Interviewer: This site offers an exposed strand edge, whose backbone can take hydrogen bonds, beside a tryptophan, a valine and several charged groups. How does a small protein match such a mixed surface? The target is 7,8-dihydroneopterin aldolase from Alkalilimnicola ehrlichii.

Its sequence is: MSVGEFMDTVSIEGLRLATVIGVFEWEREVQQTLGLDLVLQVDIAAAASSDRLEDTVDYGALAADLAGFYQESRYQLVEALAEATAKRVLSRYPVVSTVTVRLAKPVKVPPAGNFDAVVTIARGRAAS

The starting minibinder, of 94 residues, is: GRKFDDVESVREFAKELGQHFSDKELEQILEIFKLIGKLDMSEEELEKAQKNIIMAMAQYTNDSTYTIPSKEFTLIFKDGKIELYDKNGNLLYQ

Modelled complex:
Amino acid sequence: MSVGEFMDTVSIEGLRLATVIGVFEWEREVQQTLGLDLVLQVDIAAAASSDRLEDTVDYGALAADLAGFYQESRYQLVEALAEATAKRVLSRYPVVSTVTVRLAKPVKVPPAGNFDAVVTIARGRAAS
Amino acid sequence: GRKFDDVESVREFAKELGQHFSDKELEQILEIFKLIGKLDMSEEELEKAQKNIIMAMAQYTNDSTYTIPSKEFTLIFKDGKIELYDKNGNLLYQ
């Protein structure tokens, strides 16, 4: 990828997916819903020309696949789940060159109040 | 096993787990504990569920969604609401 080259993306924003997440004993028994945003770097020229779903990312199918994956997942760390999410997208969607994963866990920490603990990662394919 | 007859019994249990709740929250917890106490659960299963409910309630925010599953019930915290369902999907509390 050339520096400064403008790249097409397909984004999925505002997914809310239930999973088991966290290091505390009670968190191993409770499903928590996380916020997930994805930015997928995809050259859309082929899909724009062909008007065929197979030439792009089926974001409906991707969202459904991730919902199932999260439902079965039992990671302790949001970092590990974010990494696994990126790997899953890249393995299943060859047209995606780079995936950016933003994974948000709502938390309550007195006296600081309520906020999101957020992990953002970007992963691409190996150069060769 | 521990009995939950009033708000003060719930307050004492929560305090043992390091948690503090408003009177309104304690009333909600008490009602939920009374309902799940009627279900076909062993003392061990019930105590574990009660501890998990206390800990999840302590972490819950209006932006949180938590689901506490069990063989006999499902408790859902969502959008500032608490809903309790039995194993057949019947709503027991909201």

Designer: The binder's first strand pairs with the backbone of target Gln31 and Thr33. Its third helix lies against target Trp26 and Glu29, and the connecting loop reaches target Arg16, Lys108 and Asn114. All structures and outcomes here are computed rather than measured, with a model scoring each interface.

Interviewer: Each design mutates the parent sequence, meaning the best binder so far. What happens with Asn52Tyr and Tyr66Arg?

Designer: The design is far inferior by the score. In the parent sequence, helix residue Asn52 rests against target Glu29, while strand residue Tyr66 covers target Trp26, Val30 and Gln32. The mutant cannot be placed reliably. Arginine may suit that largely nonpolar patch poorly, but either mutation could be responsible.

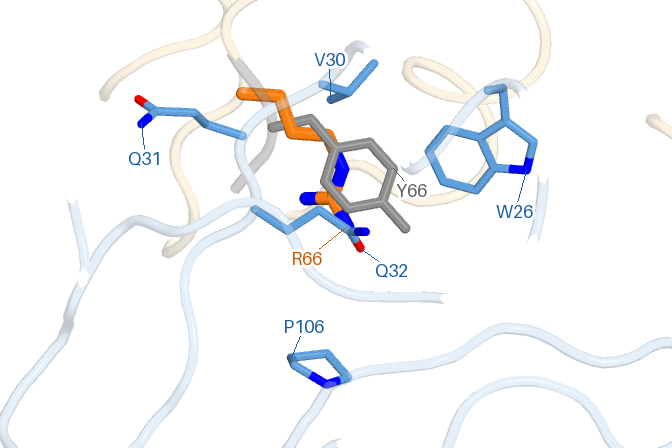
Tyr66Arg is shown with the old side chain gray, the new one orange, and target residues including Trp26, Val30 and Gln32 blue. In every panel, a dashed line is a polar contact in that particular model; the discussion ignores those that don't recur across predictions.

Interviewer: What about Ile68Ser with Pro69Val?

Designer: That design is much less likely to bind, by the model. On the binder's first strand, Ile68 originally contacts target Val30, and Pro69 grazes target Glu29. No dependable arrangement emerges afterward, perhaps because a hydrophobic contact and proline's backbone constraint disappear together.

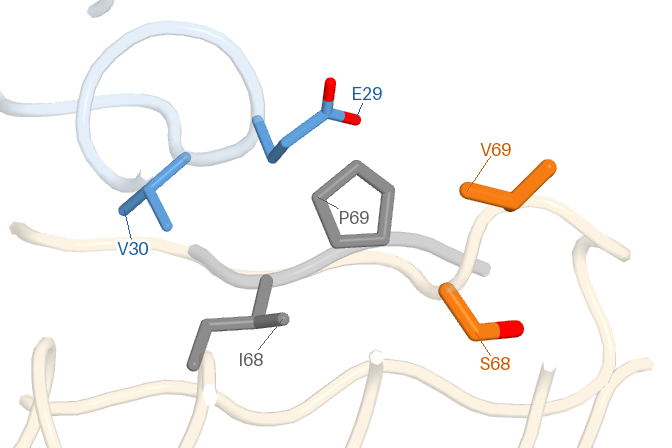
Ile68Ser and Pro69Val are overlaid on the earlier pose, beside target Glu29 and Val30.

Interviewer: And Asn52Glu alone?

Designer: By the score, it is far inferior. A neutral amide beside target Glu29 becomes a longer carboxylate, and the binder's position turns uncertain. The extra length may fit badly, with charge repulsion plausibly adding to the cost.

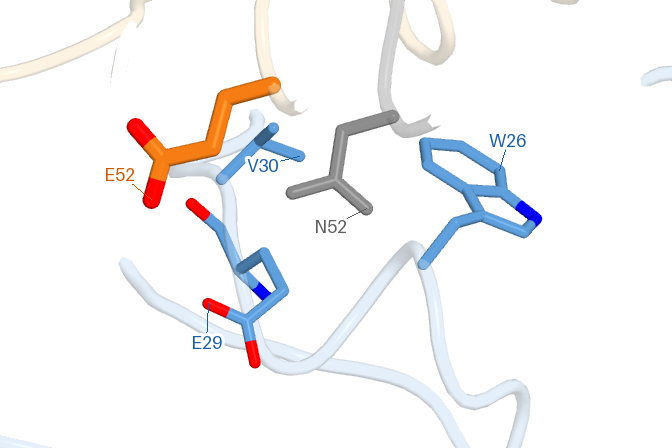
Asn52Glu appears with target Trp26, Glu29 and Val30.

Interviewer: How does Met57Gln, in the same helix, fare?

Designer: It is far superior by the score and becomes the parent sequence. Methionine has no stable target contact, and glutamine only brushes target Lys108. However, binder Asp63 and Ser64 now meet target Pro106, and Ser64 hydrogen-bonds to the backbone of target Thr33, although binder Thr65 loses its packing there. The benefit may be indirect, through a better-seated loop.

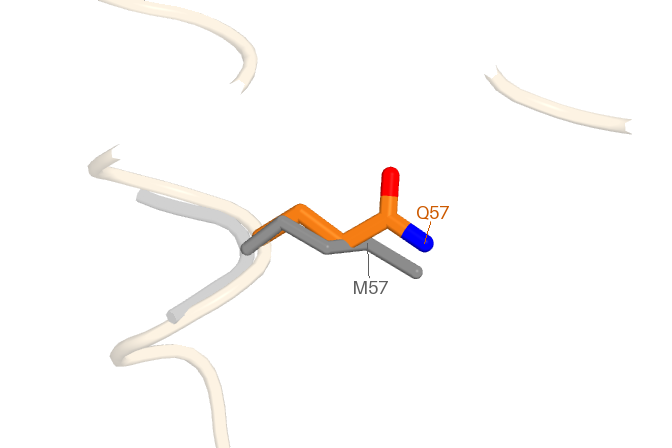
Met57Gln is shown with no target residue near enough to draw.

Interviewer: What does Ala58Val do?

Designer: It makes the binder much less likely to bind, by the model. Binder Ala58 hydrogen-bonds through its backbone to target Lys108, and with valine no convincing complex forms. A branched side chain may crowd or distort this end of the helix.

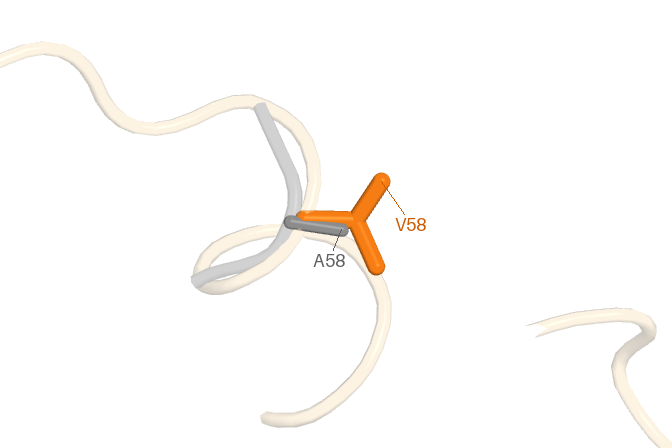
Ala58Val is shown without target residues, since none lies close enough.

Interviewer: And Ala58Arg together with Tyr60Lys?

Designer: The pair is far inferior by the score. The parent sequence has that backbone bond, plus a glancing contact from loop residue Tyr60 to target Lys108; the mutant has no trustworthy placement. Bulk at binder position 58 or added positive charge near the lysine could explain it.

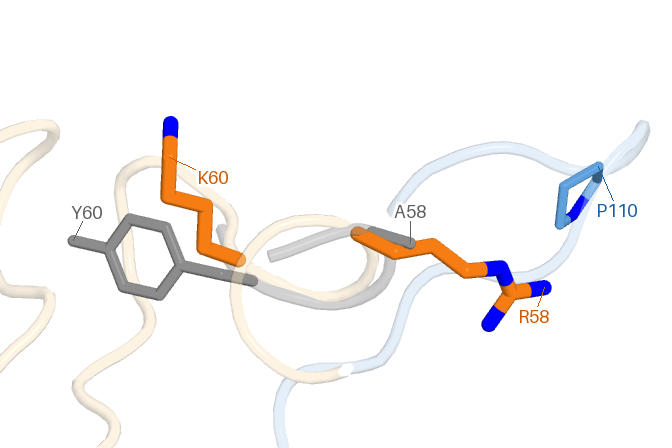
Ala58Arg and Tyr60Lys appear with target Pro110.

Interviewer: What comes of Ala56Gly with Pro69Val?

Designer: Binding is much less likely, by the model. Binder Ala56 sits against target Trp26 beforehand, and the docking is unresolved afterward. Glycine removes that methyl group and tends to loosen helices, but the lost proline may matter as much.

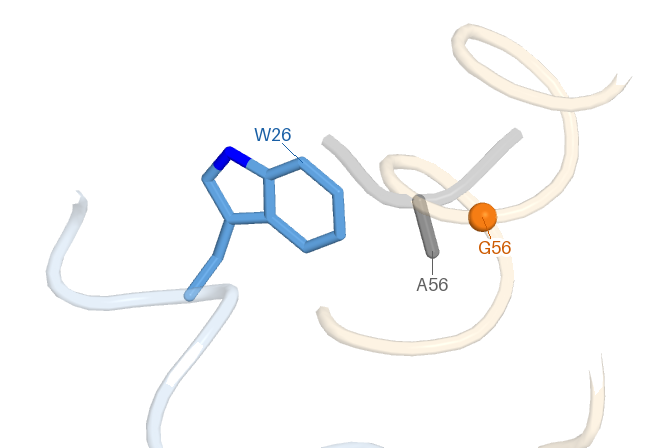
Ala56Gly is drawn beside target Trp26.

Interviewer: And Met55Ala with Ala56Gly?

Designer: This design is far inferior by the score. Both helix residues originally lean on target Trp26, and the trimmed binder finds no reliable seat. That suggests the indole ring needs nonpolar cover, though the two effects cannot be separated.

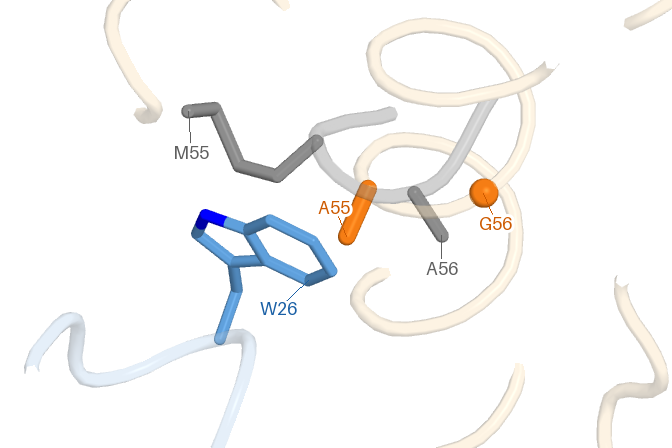
Met55Ala and Ala56Gly are shown with target Trp26.

Interviewer: How about Thr61Ser and Thr67Lys?

Designer: They are inferior by the score. Binder loop residue 61 moves from target Lys108 and Asn114 to Pro106 and Val107, and binder Ala58 loses its bond to Lys108. Binder Lys67 retains the backbone pairing with target Gln31 and adds packing there. The loop rearrangement looks the likelier cause, though neither mutation is isolated.

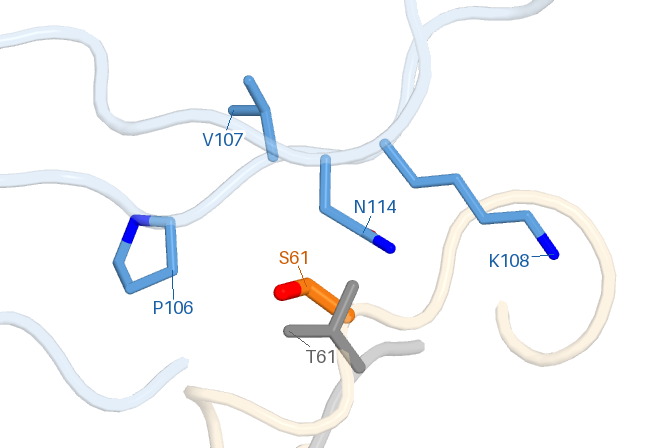
Thr61Ser appears among target Pro106, Val107, Lys108 and Asn114.

Interviewer: What follows from Ala58Gly and Asp63Ser?

Designer: The design is about level by the score, so the parent sequence stays. Binder Gly58 still bonds to target Lys108, and Ser63 keeps both the bond to target Arg16 and the contact with Pro106. Both bonds use the binder's backbone, which may explain why smaller side chains serve.

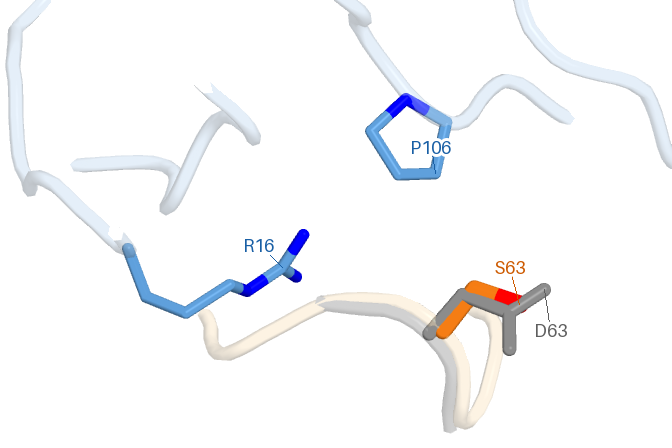
Asp63Ser is drawn with target Arg16 and Pro106.

Interviewer: And Ala56Val with Gln59Asn?

Designer: That design is more likely to bind, by the model, and both mutations carry forward. Binder Val56 keeps alanine's contact with target Trp26 and also reaches Val30, while binder Asn59 touches Trp26 as glutamine does. Fuller hydrophobic packing is a plausible reason, but the gain belongs to the pair.

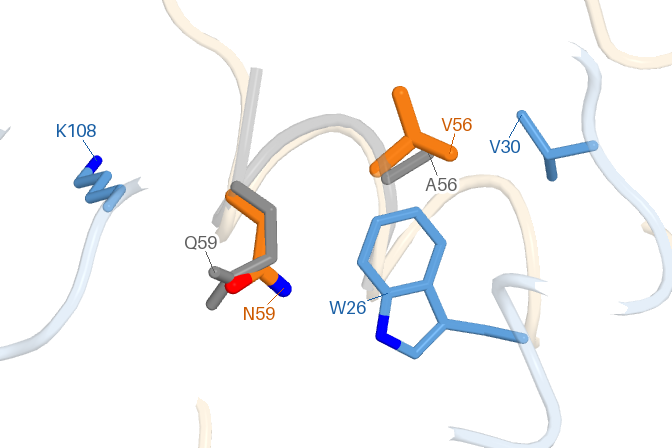
Ala56Val and Gln59Asn appear with target Trp26, Val30 and Lys108.

Interviewer: What do Asn52Met and Thr65Tyr give?

Designer: A design far inferior by the score. Binder Met52 adds target Val30 to its Glu29 contact, and binder Tyr65 adds packing on target Thr33 while keeping the backbone pairing. Yet binder Asp63 lets go of target Arg16 and Pro106, and binder Ser64 loses its bond to Thr33. The added bulk may unseat the loop.

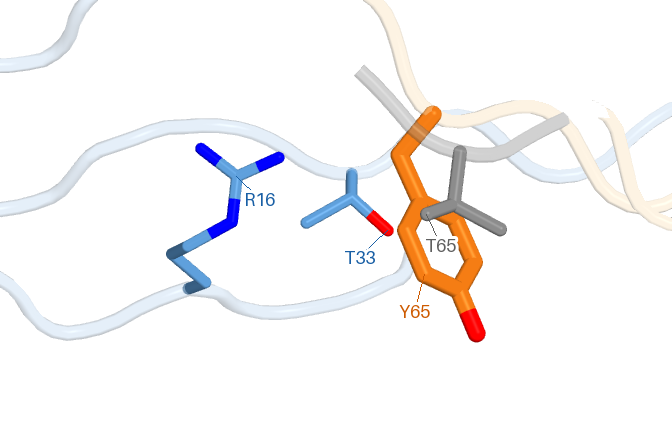
Thr65Tyr is shown beside target Arg16 and Thr33.

Interviewer: How do Asn59Tyr and Ile82Val fare?

Designer: They are superior by the score, and both enter the parent sequence. Binder position 59 still contacts target Trp26, now with an aromatic ring that could offer the indole a broader surface. Position 82, in the binder's third strand, has no lasting target contact either way. Tyrosine is the more obvious candidate, but an effect of valine on the fold remains possible.

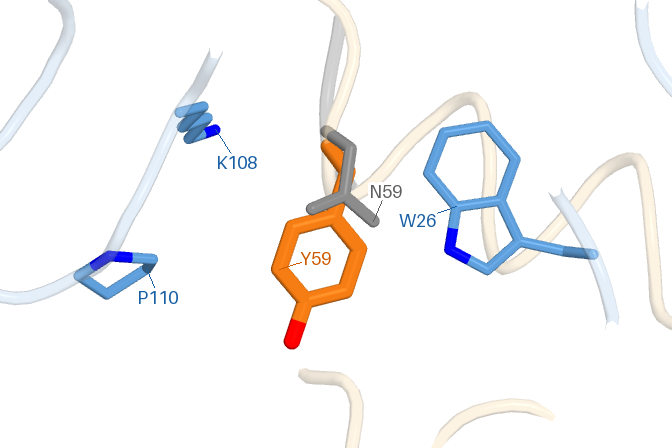
Asn59Tyr appears with target Trp26, Lys108 and Pro110.

Interviewer: What about Pro69Val by itself?

Designer: It is much less likely to bind, by the model. Proline's faint contact with target Glu29 vanishes and the binder shifts. Binder Lys48 loses its salt bridge to Glu29, and binder Thr61 loses a contact it has in this parent sequence with target Val107. Proline probably matters for the backbone shape it imposes, and its loss could account for the earlier pairs containing this mutation.

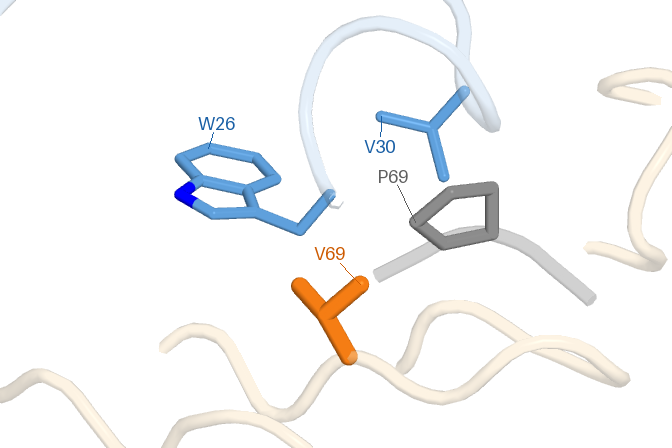
Pro69Val is shown with target Trp26 and Val30, the old binder overlaid on the new pose.

Interviewer: And Tyr66Asp combined with Pro69Val?

Designer: By the score, that is far inferior. Binder Asp66 keeps target Val30 but gives up Trp26 and Gln32, and binder Val69 makes no persistent contact. Binder Thr65 gains a bond to target Thr33 as Ser64 loses one. Since Pro69Val is damaging alone, the aspartate's share is unclear.

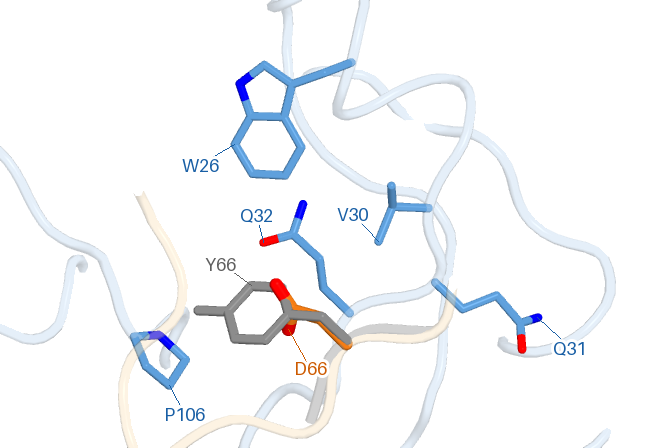
Tyr66Asp is drawn with target residues including Trp26, Val30 and Gln32.

Interviewer: What happens with Asn52Phe and Tyr66Phe?

Designer: The model rates binding much less likely. Binder Phe52 reaches target Trp26 as well as Glu29, while binder Phe66 holds target Trp26 and Gln32 but loses Val30. The salt bridge from binder Lys48 also breaks. A large ring at position 52 may disturb it, although the missing tyrosine hydroxyl could contribute.

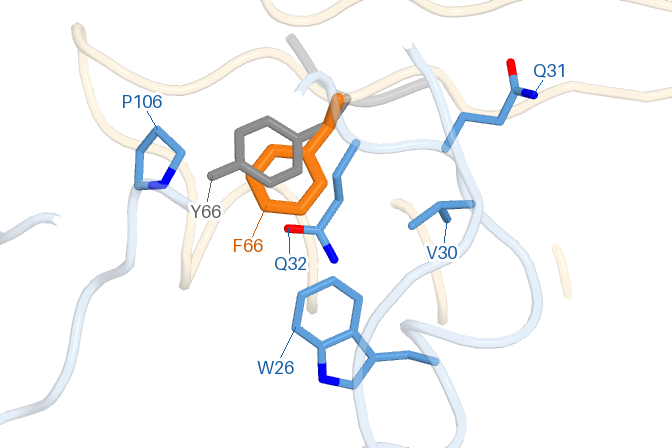
Tyr66Phe appears with target residues including Trp26, Val30 and Gln32.

Interviewer: How does Lys48Ala do?

Designer: It is inferior by the score. Alanine at this helix position loses both the packing and the salt bridge with target Glu29. Some contacts appear elsewhere, including a hydrogen bond from binder Tyr66 to target Gln32, but binder Asp63 releases target Arg16 and Pro106. The charge pair seems to help position the whole binder.

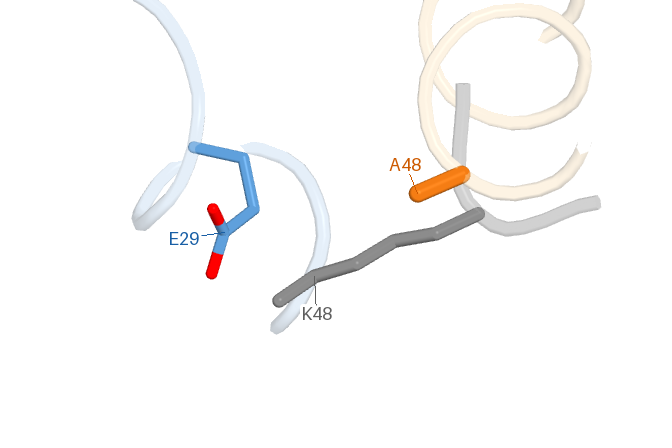
Lys48Ala is shown beside target Glu29.

Interviewer: And Ser64Gln?

Designer: That design is far inferior by the score. Glutamine keeps this loop position's bond to the backbone of target Thr33 and its contact with Pro106. It adds hydrogen bonds to target Gln32 and the Pro106 backbone, plus packing against Gln32 and Thr33. These richer contacts do not explain the result.

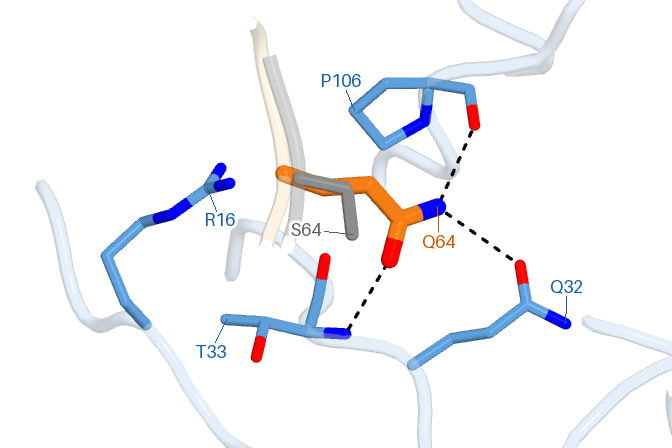
Ser64Gln appears with target Arg16, Gln32, Thr33 and Pro106.

Interviewer: Which design is best overall?

Designer: The one carrying Ala56Val, Met57Gln, Gln59Tyr and Ile82Val relative to the start. It is far superior to the starting binder by the score, and its interface is predicted with confidence.

Its sequence is: GRKFDDVESVREFAKELGQHFSDKELEQILEIFKLIGKLDMSEEELEKAQKNIIMVQAYYTNDSTYTIPSKEFTLIFKDGKVELYDKNGNLLYQ

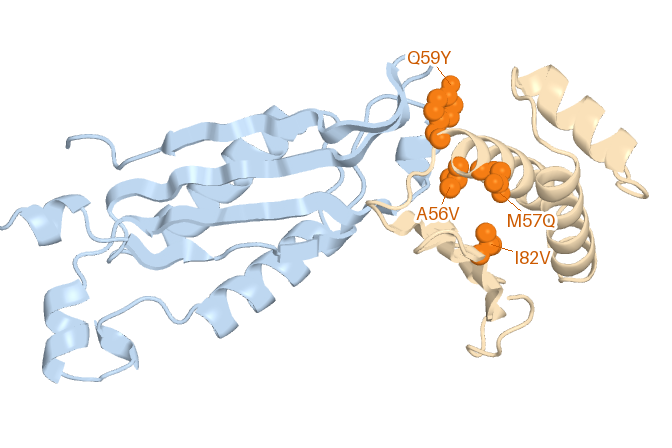
The whole final complex shows the target in pale blue, the binder in pale orange, and side chains differing from the start as orange spheres.

Interviewer: So what does this target want from a binder?

Designer: The predictions favor nonpolar and aromatic cover for target Trp26, from binder Met55, Val56, Tyr59 and Tyr66, with Val56 and Tyr66 also reaching target Val30. They favor backbone pairing from binder Thr65 and Thr67 to target Thr33 and Gln31. Beside target Glu29, they prefer the binder's positive Lys48 and small, neutral Asn52.

They also favor binder Gln57 and Pro69, which hardly contact the target but may set the geometry. Binder position 58 is best kept small, with its backbone bonding to target Lys108. In the binder's loop, Thr61 and Ser64 lie against the target stretch from Pro106 to Lys108, while position 63 bonds to target Arg16 through its backbone and appears to accept serine.

The predictions argue against these binder changes: an acid at 52, branching at 58, glutamine at 64, and removing Lys48 or Pro69. Less certainly, because the evidence comes from pairs, they disfavor bulk at 52, charge at 66 and thinner cover over the tryptophan. Extra contacts alone do not improve predicted binding.